Mutating an antibody Fv against a SUI1 domain-containing protein

The target is a SUI1 domain-containing protein: MPPQQQTAYLHRESGGRGGKVVSVVKNLILTEEDMKALAKKLKQECGTGGTVKDGMIEIQGEHRQRMAEVLRKLGYKVKIAGG

The starting Fv, numbered sequentially along each chain, is: VH: EVQLVESGGGLVQPGGSLRLSCAASGFIFSIDGMNWVRQAPGKGLEWVGEIGSSSKSGTTHYAESVKGRFTISRDDSKNSLYLQMNSLKTEDTAVYYCARLGYDFYDDDDPYEYGQPWGQGTTVTVSS VL: DIVMTQTPLSLSVTPGQPASISCKSSQSLVDDEGVNLLNWVLQKPGQSPQRLIYEASNRASGVPDRFSGSGSGTDFTLKISRVEAEDVGVYYCMQSYGDRTFGQGTKLEIK

Predicted starting complex, target first:
């Protein structure tokens, strides 16, 4: 699905219970290849590690504002969530 | 509009079982973690447990007071959250709420949210 | 479990006067990015609870600016600059750093 036709949700997932804070991109409709390419770009732009899991992109740390900038430049609608 | 509606409450004897349901609408249910919270008559709020979204692989966590007796599940295709309660005790008597507790949504750095919805609750009475 | 302790447990306030509620946690609620995972929740008489404050100091949508949250680590405060009749109810702090837990609640009444 083209970026302009989908909304990316950026969630902050807490490091409580021994986990680290991650920034998660949800609600994507992309091929496996496009998902990996987007994840690589987000990791590069945020200067950190990350992974693709269950159709979502997890980026280590708090990077939702920068990730929103990148996604909007690519044409996505973006909603940022706390908590 | 965002709504959560609990059902399945009732009167049950100690040692019995009951299953509560929560129907969700007005938001993308599958991407949010969901919670059960209860309130005994005249008492404060007590968190019962949670189930994560798919980004947390649907992981569950429970309050110590219910661990081993209660099971939270969800069916994202039906926008539904469930609480299976087994081996019920009189101290489980409460109003049970489903709630989305962990997330406030912003749009374009605007600090507004779609709300942290709580249902109106369903009453469970455990009595001899 | 993280224990949340509220003081006072009851408040009686003349309309227009300020109110302040303290919440202390048994351990730090600060995550590894410096965010305090502390919420304030209000349950008005006969109603379901509703969130007032998230991440210690951010007002939820639709919450009047007379409500403010502050504090960090283990010590948090909810302030109401001018109490109104509609503010009556029970106020809870709730942490989301670990398995969620609530304070005991603070009942606010009009004097």
């Amino acid at each position: 699905m083209p970026p302009q036709q989908q909304t990316a949700y950026l969630h902050r997932e807490s490091g409580g219970r021994g986990g680290k804070v991650v920034s998660v991109v949800k609600n994507l409709i992309l091929t496996e290849e496009d998902m990996k390419a987007l994840a690589k770009k987000l990791k590069q732009e945020c200067g950190t590690g990350g992974t693709v899991k269950d159709g979502m992109i997890e980026i280590q740390g708090e990077h939702r504002q920068r990730m929103a900038e990148v996604l909007r430049k690519l044409g996505y609608k973006v909603k940022i969530a706390g908590g | 509009e965002v709504q959560l509606v609990e059902s399945g409450g009732g009167l049950v004897q100690p040692g019995g079982s009951l299953r509560l349901s929560c129907a969700a609408s007005g938001f993308i249910f599958s991407i949010d973690g969901m919670n059960w919270v209860r309130q005994a008559p005249g008492k404060g709020l007590e968190w019962v447990g949670e189930i994560g979204s798919s980004s947390k692989s649907g992981t569950t966590h429970y309050a110590e007071s219910v661990k081993g007796r209660f099971t939270i599940s969800r069916d994202d295709s039906k926008n539904s959250l469930y609480l299976q309660m087994n081996s019920l005790k009189t101290e489980d008597t409460a109003v049970y709420y489903c709630a989305r507790l962990g997330y406030d949504f912003y749009d374009d750095d605007d600090p507004y949210e779609y709300g942290q919805p709580w249902g109106q609750g369903t009453t469970v009475t455990v009595s001899s | 479990d993280i224990v949340m302790t509220q003081t006072p447990l009851s408040l009686s306030v003349t309309p227009g006067q300020p109110a302040s509620i303290s919440c202390k946690s048994s351990q730090s609620l600060v995550d590894d990015e410096g965010v305090n995972l502390l919420n304030w929740v209000l349950q008005k008489p006969g109603q379901s609870p509703q969130r007032l404050i998230y991440e210690a100091s951010n007002r939820a949508s639709g919450v009047p600016d007379r409500f403010s949250g502050s504090g960090s680590g283990t010590d948090f405060t909810l302030k109401i600059s001018r109490v109104e009749a509609e503010d009556v109810g029970v106020y809870y702090c709730m942490q989301s750093y670990g398995d969620r837990t609530f304070g005991q609640g603070t009942k606010l009444e009009i004097k």

All structures and binding outcomes here come from computational prediction, not measurement.

What does VH S53D do? This CDR-H2 serine forms a hydrogen bond with target K26.

Result: The mutant is predicted to bind better and becomes the baseline. The aspartate makes a salt bridge with K26, which probably outweighs the cost of sitting near the negative charge of target E13. Elsewhere, VH D107 gains contact with target I80, and VL E33 hydrogen-bonds to the backbone of target E62.

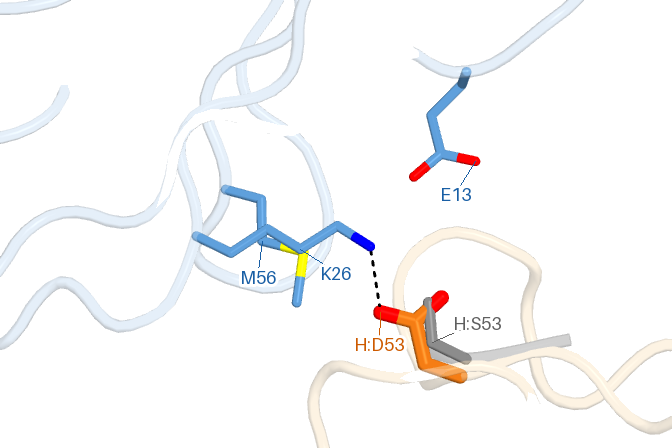
VH S53D beside target E13, K26 and M56, with the old side chain in gray, the new one in orange and target residues in blue. The close-ups each come from a single predicted structure, whose polar contacts are dashed; the text counts only contacts that most of the models share.

Does a longer acid matter in VH D110E? The CDR-H3 aspartate only grazes target K79.

Result: The mutation is predicted to be neutral and is not kept. Glutamate reaches K79 to form a salt bridge, but VH D107 loses its contact with target I80, so gain and loss may cancel.

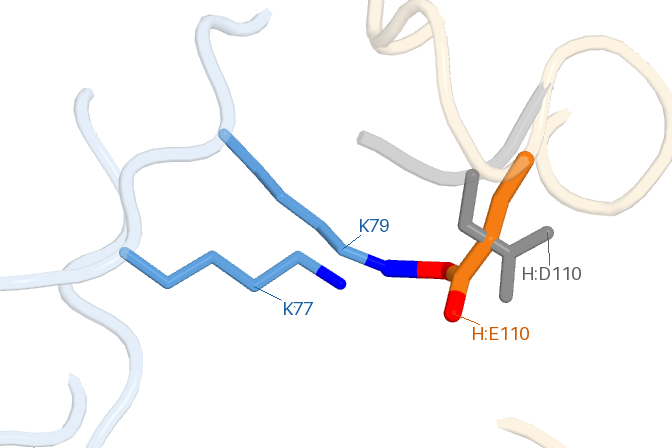
VH D110E with target K77 and K79.

What about VH S57R? This CDR-H2 serine lies just within reach of target D54.

Result: Predicted binding is about the same, and the baseline stands. Arginine rests against D54 and forms a salt bridge with it. The cost of ordering a flexible side chain and stripping away its water may offset the attraction.

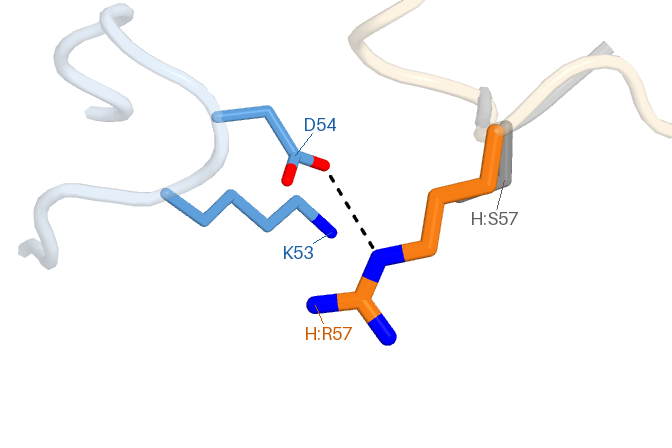
VH S57R with target K53 and D54.

How does the framework mutation VL Y54L fare? The tyrosine lies against G82 and G83 at the end of the target chain.

Result: It is predicted to be deleterious, so tyrosine stays. Leucine makes no lasting target contact, and VH D107 leaves target I80, although VL R100 gains a hydrogen bond to the G83 backbone. A flat ring probably covers these glycines better than a shorter, branched side chain.

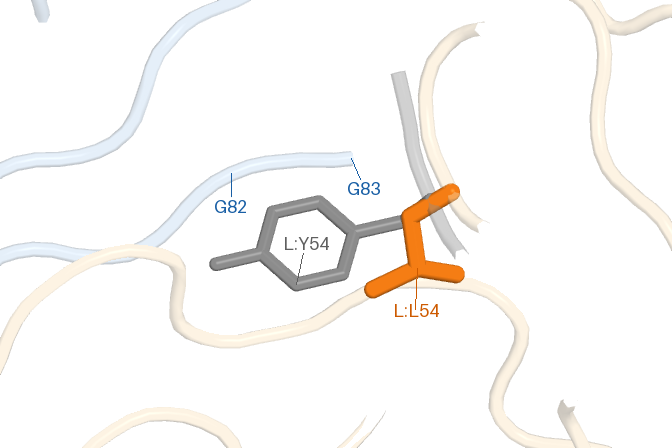
VL Y54L with target G82 and G83.

What happens with VL Y97N? In CDR-L3, the tyrosine rests on G16 in a target loop.

Result: The swap is predicted to be harmless, but brings no gain and is dropped. The G16 contact gives way to a hydrogen bond between the backbones of the asparagine and target R17, apparently an even trade.

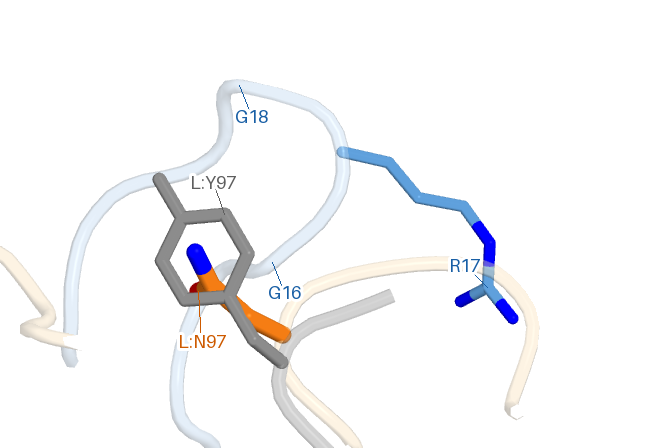
VL Y97N with target G16, R17 and G18.

Does removing a hydroxyl through VH Y103F change anything? This CDR-H3 tyrosine sits against target A81.

Result: Predicted binding holds steady, and the baseline keeps tyrosine. Phenylalanine only skims target G82 and G83, which suggests that neither the hydroxyl nor the A81 contact is essential in this baseline.

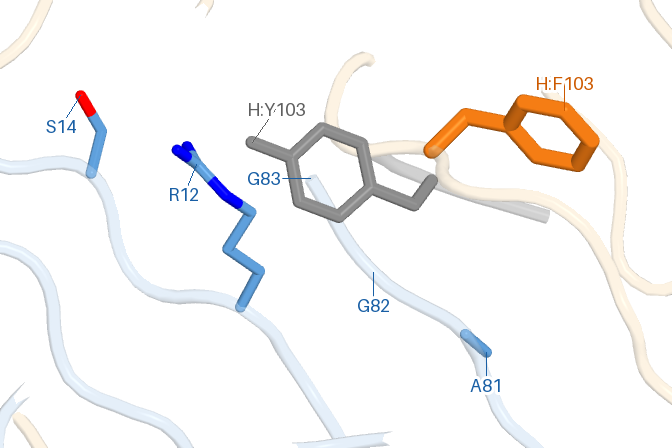
VH Y103F with target A81, G82 and G83.

What does a positive charge do in VH S55K? The CDR-H2 serine hydrogen-bonds to target K26 and touches target M56.

Result: The predicted effect is neutral, so serine remains. Lysine forms salt bridges with target E13 and E58 and lies along target V24 and M56. It also gives up the K26 hydrogen bond, and that loss, together with the cost of desolvating the charges, may absorb the benefit.

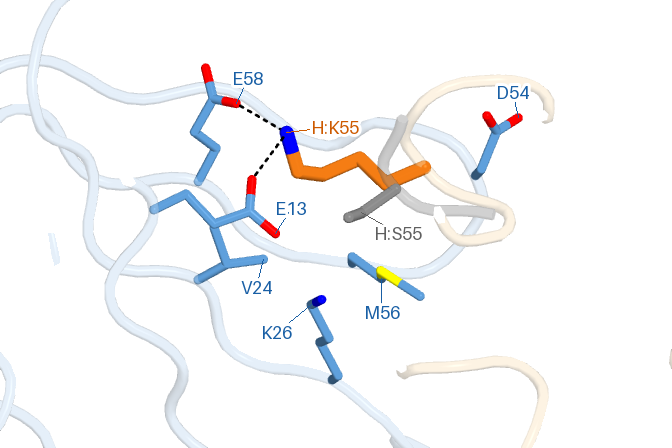
VH S55K with target E13, V24, K26, M56 and E58.

How does CDR-L3 respond to VL G98Y? The glycine has only a glancing contact with target R17.

Result: The mutant is predicted to bind about as well as the baseline and is set aside. Tyrosine lies against R17 and hydrogen-bonds to it. VH H61 also gains a hydrogen bond to R17, while VL Y97 shifts from target G16 to G18. This glycine-rich target loop may simply rearrange without being held any better.

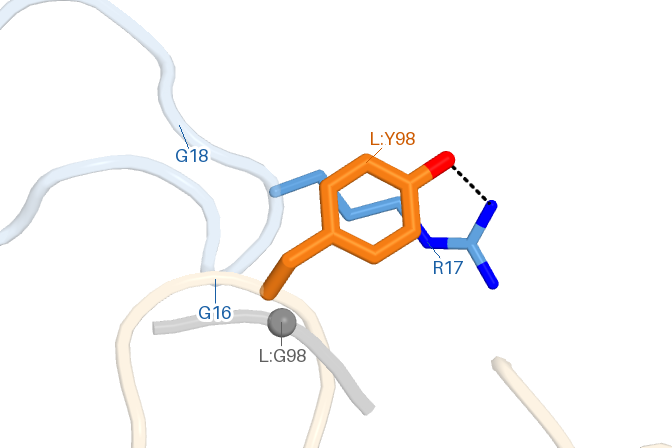
VL G98Y with target G16, R17 and G18.

What follows from VH I31E? This CDR-H1 isoleucine nestles against target Y9, H11 and K26, and its backbone hydrogen-bonds to K26.

Result: Predicted binding is far weaker, and the mutation is rejected. No reliable arrangement of the complex emerges, so the glutamate's contacts cannot be described. A plausible explanation is that a charged group is costly where a hydrophobic side chain covered the target's strands.

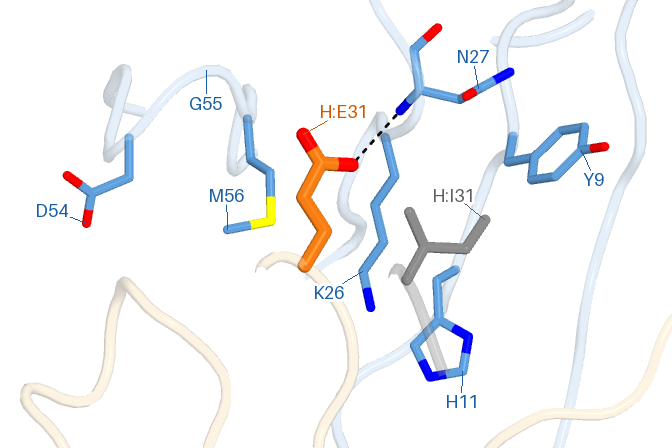
VH I31E with target Y9, H11 and K26.

What if an acid turns hydrophobic, as in VH D108I? The CDR-H3 aspartate makes marginal contact with target V78.

Result: This is predicted to be neutral and is not carried forward. Isoleucine settles against target I80 while VH D107 loses its own contact there, so one residue seems merely to stand in for its neighbor.

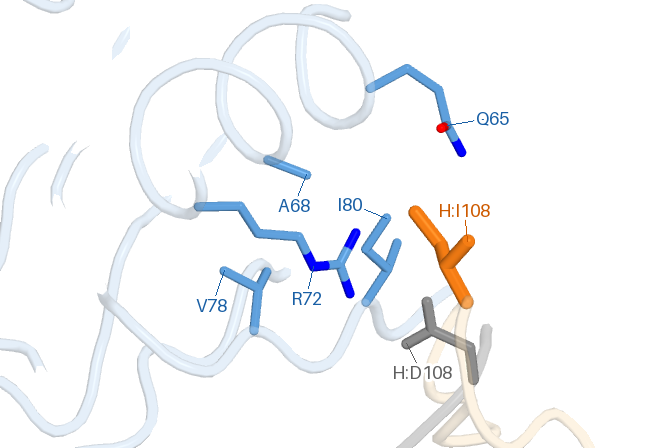
VH D108I with target V78 and I80.

And the polar replacement VL L37N? The CDR-L1 leucine lightly brushes target R12 and S14.

Result: The mutant is predicted to bind worse, so leucine is retained. Asparagine brushes the same residues, but VL E33 loses its hydrogen bond to the target E62 backbone and VL Y97 comes off target G16. The leucine may act indirectly, by positioning the VL loops.

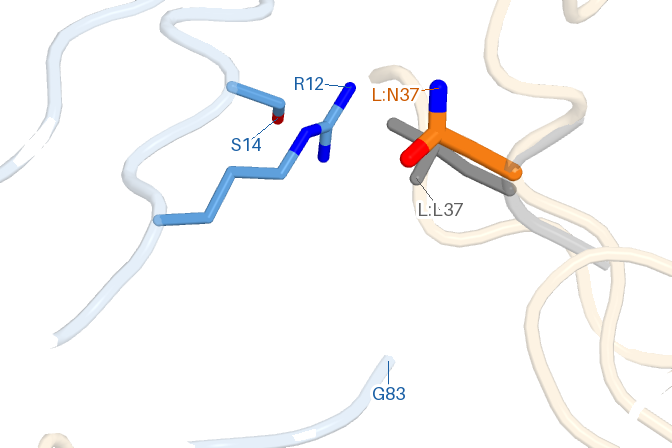
VL L37N with target R12 and S14.

What does an aromatic ring do in VH D32Y? This CDR-H1 aspartate scarcely reaches target H11.

Result: The mutation is predicted to be beneficial and joins VH S53D in the baseline. Tyrosine packs against H11, turning a marginal contact into a real one. Its ring probably extends the patch that neighboring VH I31 already covers.

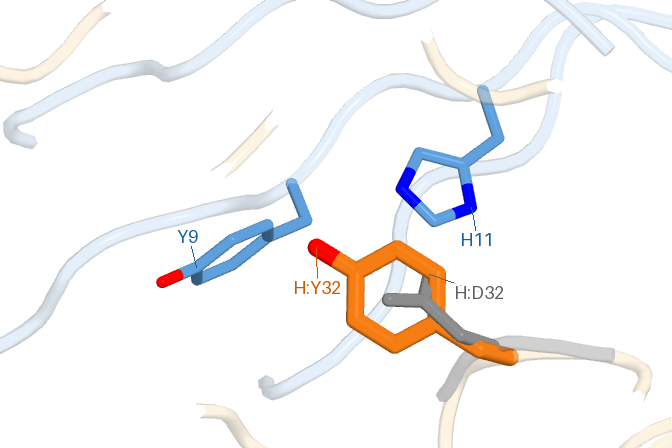
VH D32Y with target Y9 and H11.

What comes of trimming CDR-L1 with VL E33A? The glutamate contacts target V21, G61 and E62 and hydrogen-bonds to the E62 backbone.

Result: Little change in binding is predicted, and the baseline stays as it is. Alanine keeps only the V21 contact. Elsewhere, VH K56 meets target E13 and VH D107 loses a salt bridge with target R72. The glutamate's extra contacts appear to be worth little overall.

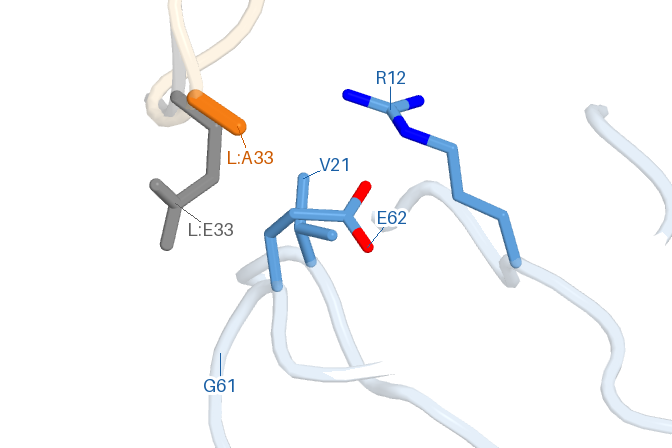
VL E33A with target V21, G61 and E62.

How about VL D31G, in the same loop? The aspartate forms a salt bridge with target R12 and leans on target V21.

Result: It is predicted to be very harmful and is discarded. Glycine loses both interactions and only grazes target G19. New contacts, including a backbone hydrogen bond between VL D32 and G19, do not compensate. The R12 pairing is likely an anchor, though glycine may also loosen the loop.

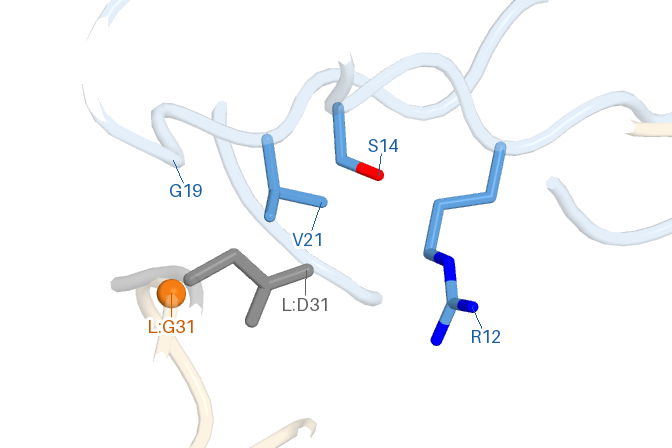
VL D31G with target R12, G19 and V21.

What is the effect of VH Y103E? In the current baseline, this tyrosine lies against target H11 and shares a backbone hydrogen bond with target G82.

Result: Predicted binding is weaker, so tyrosine stays. Glutamate has only faint contact with target G82 and G83, and VH E113 loses its salt bridge with target K79. Since phenylalanine is tolerated in the earlier baseline, the position seems to prefer a ring to a negative charge.

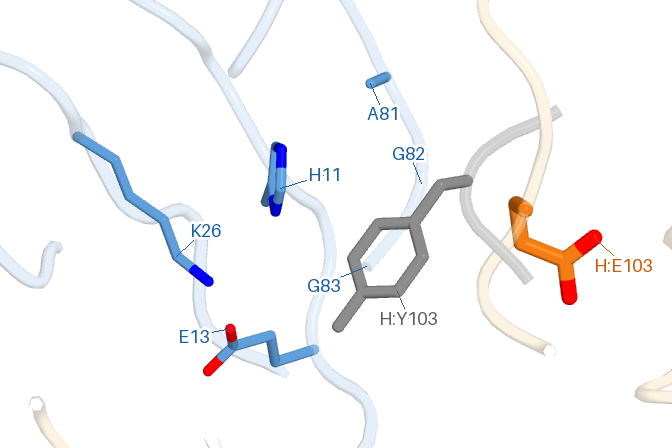
VH Y103E with target H11, G82 and G83.

Does moving a branch point matter in VH I31L? The isoleucine still contacts target Y9, H11 and K26, with its backbone hydrogen-bonded to K26.

Result: The mutant is predicted to bind far worse and is not kept. Leucine preserves the Y9 and K26 interactions but touches target N27 instead of H11. VH Y103 also leaves H11, and VH D107 and D110 lose salt bridges with target R72 and K79, respectively. With glutamate also disfavored, the position seems to need isoleucine's shape as well as its hydrophobicity.

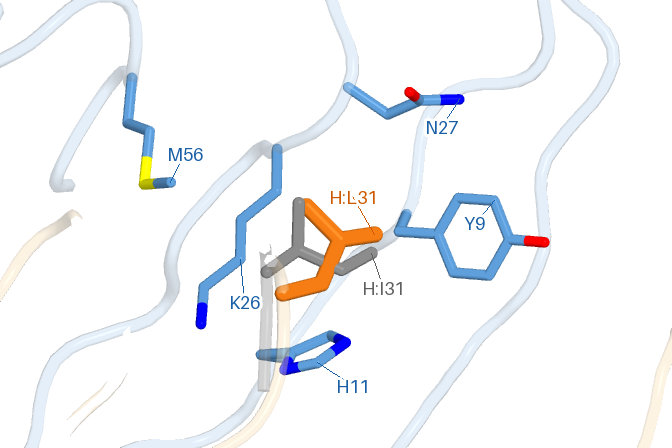
VH I31L with target Y9, H11, K26 and N27.

What does glutamine do in VL Y97Q? The CDR-L3 tyrosine still rests on target G16.

Result: The mutation is predicted to be helpful and enters the baseline. The glutamine's backbone hydrogen-bonds to that of target R17. In CDR-H2, VH S54 and K56 gain contacts with target D54 and E13, respectively, while VH S55 leaves target M56. Asparagine makes the same backbone bond without a predicted gain, so that bond alone does not explain the outcome. The longer side chain or the changed baseline may matter.

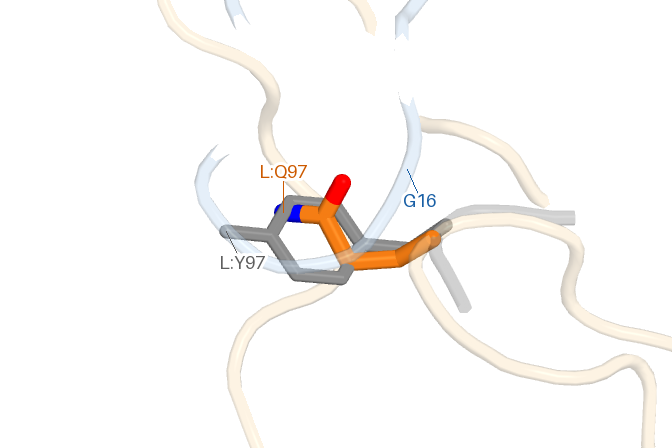
VL Y97Q with target G16.

How does VL E33M compare? The glutamate touches target V21, G61 and E62 and hydrogen-bonds to the E62 backbone.

Result: It is predicted to be neutral, and glutamate remains. Methionine touches the same residues without the hydrogen bond, and VH D107 loses contact with target I80. Together with the alanine mutant, this suggests that neither charge nor length is critical here.

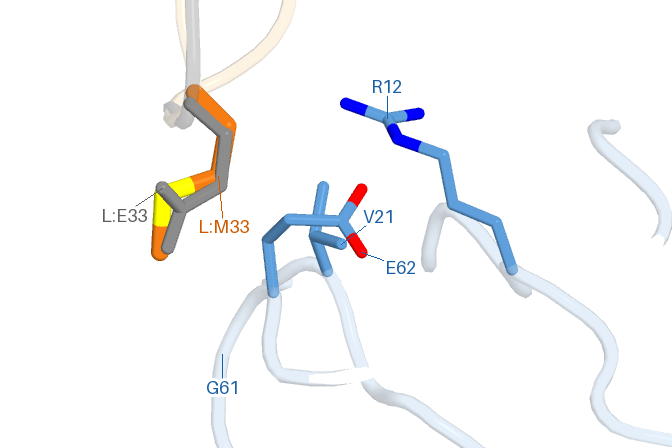
VL E33M with target V21, G61 and E62.

The best design overall carries VH S53D, VH D32Y and VL Y97Q, and is predicted to bind far better than the starting Fv. Its sequence is: VH: EVQLVESGGGLVQPGGSLRLSCAASGFIFSIYGMNWVRQAPGKGLEWVGEIGDSSKSGTTHYAESVKGRFTISRDDSKNSLYLQMNSLKTEDTAVYYCARLGYDFYDDDDPYEYGQPWGQGTTVTVSS VL: DIVMTQTPLSLSVTPGQPASISCKSSQSLVDDEGVNLLNWVLQKPGQSPQRLIYEASNRASGVPDRFSGSGSGTDFTLKISRVEAEDVGVYYCMQSQGDRTFGQGTKLEIK

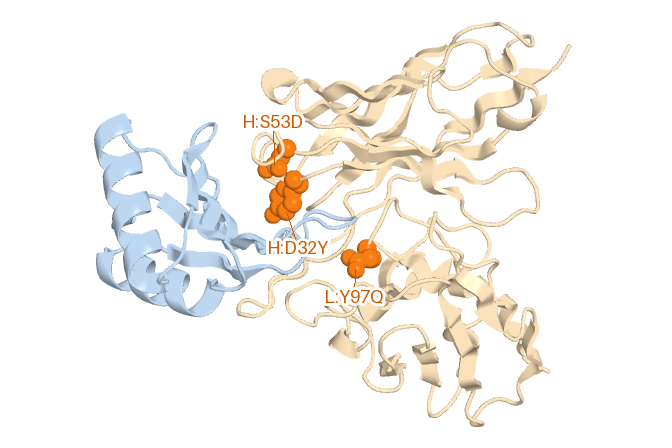
The whole final complex, with the target in pale blue, the binder in pale orange and the side chains that differ from the start as orange spheres.

What does this target want from a binder? The predictions favor closely fitted hydrophobic and aromatic side chains over target Y9 and H11: isoleucine at VH 31, tyrosine at VH 32 and a ring at VH 103. They also favor aspartates at VH 53 and VL 31, paired with target K26 and R12, respectively. Near the end of the target chain, CDR-H3 makes backbone hydrogen bonds with I80 and G82, and tyrosine is preferred to leucine at VL 54. Beside the target's R17 loop, glutamine is favored at VL 97, for reasons the contacts leave open.

The predictions argue against reshaping or charging VH I31, removing the side chain of VL D31, placing an acid at VH 103, or trading VL L37 for asparagine. Extra contacts are no guarantee of progress, either. New salt bridges from VH 55, 57 and 110 leave predicted binding about where it is, as does a ring at VL 98, while VL 33 can shed contacts at little predicted cost.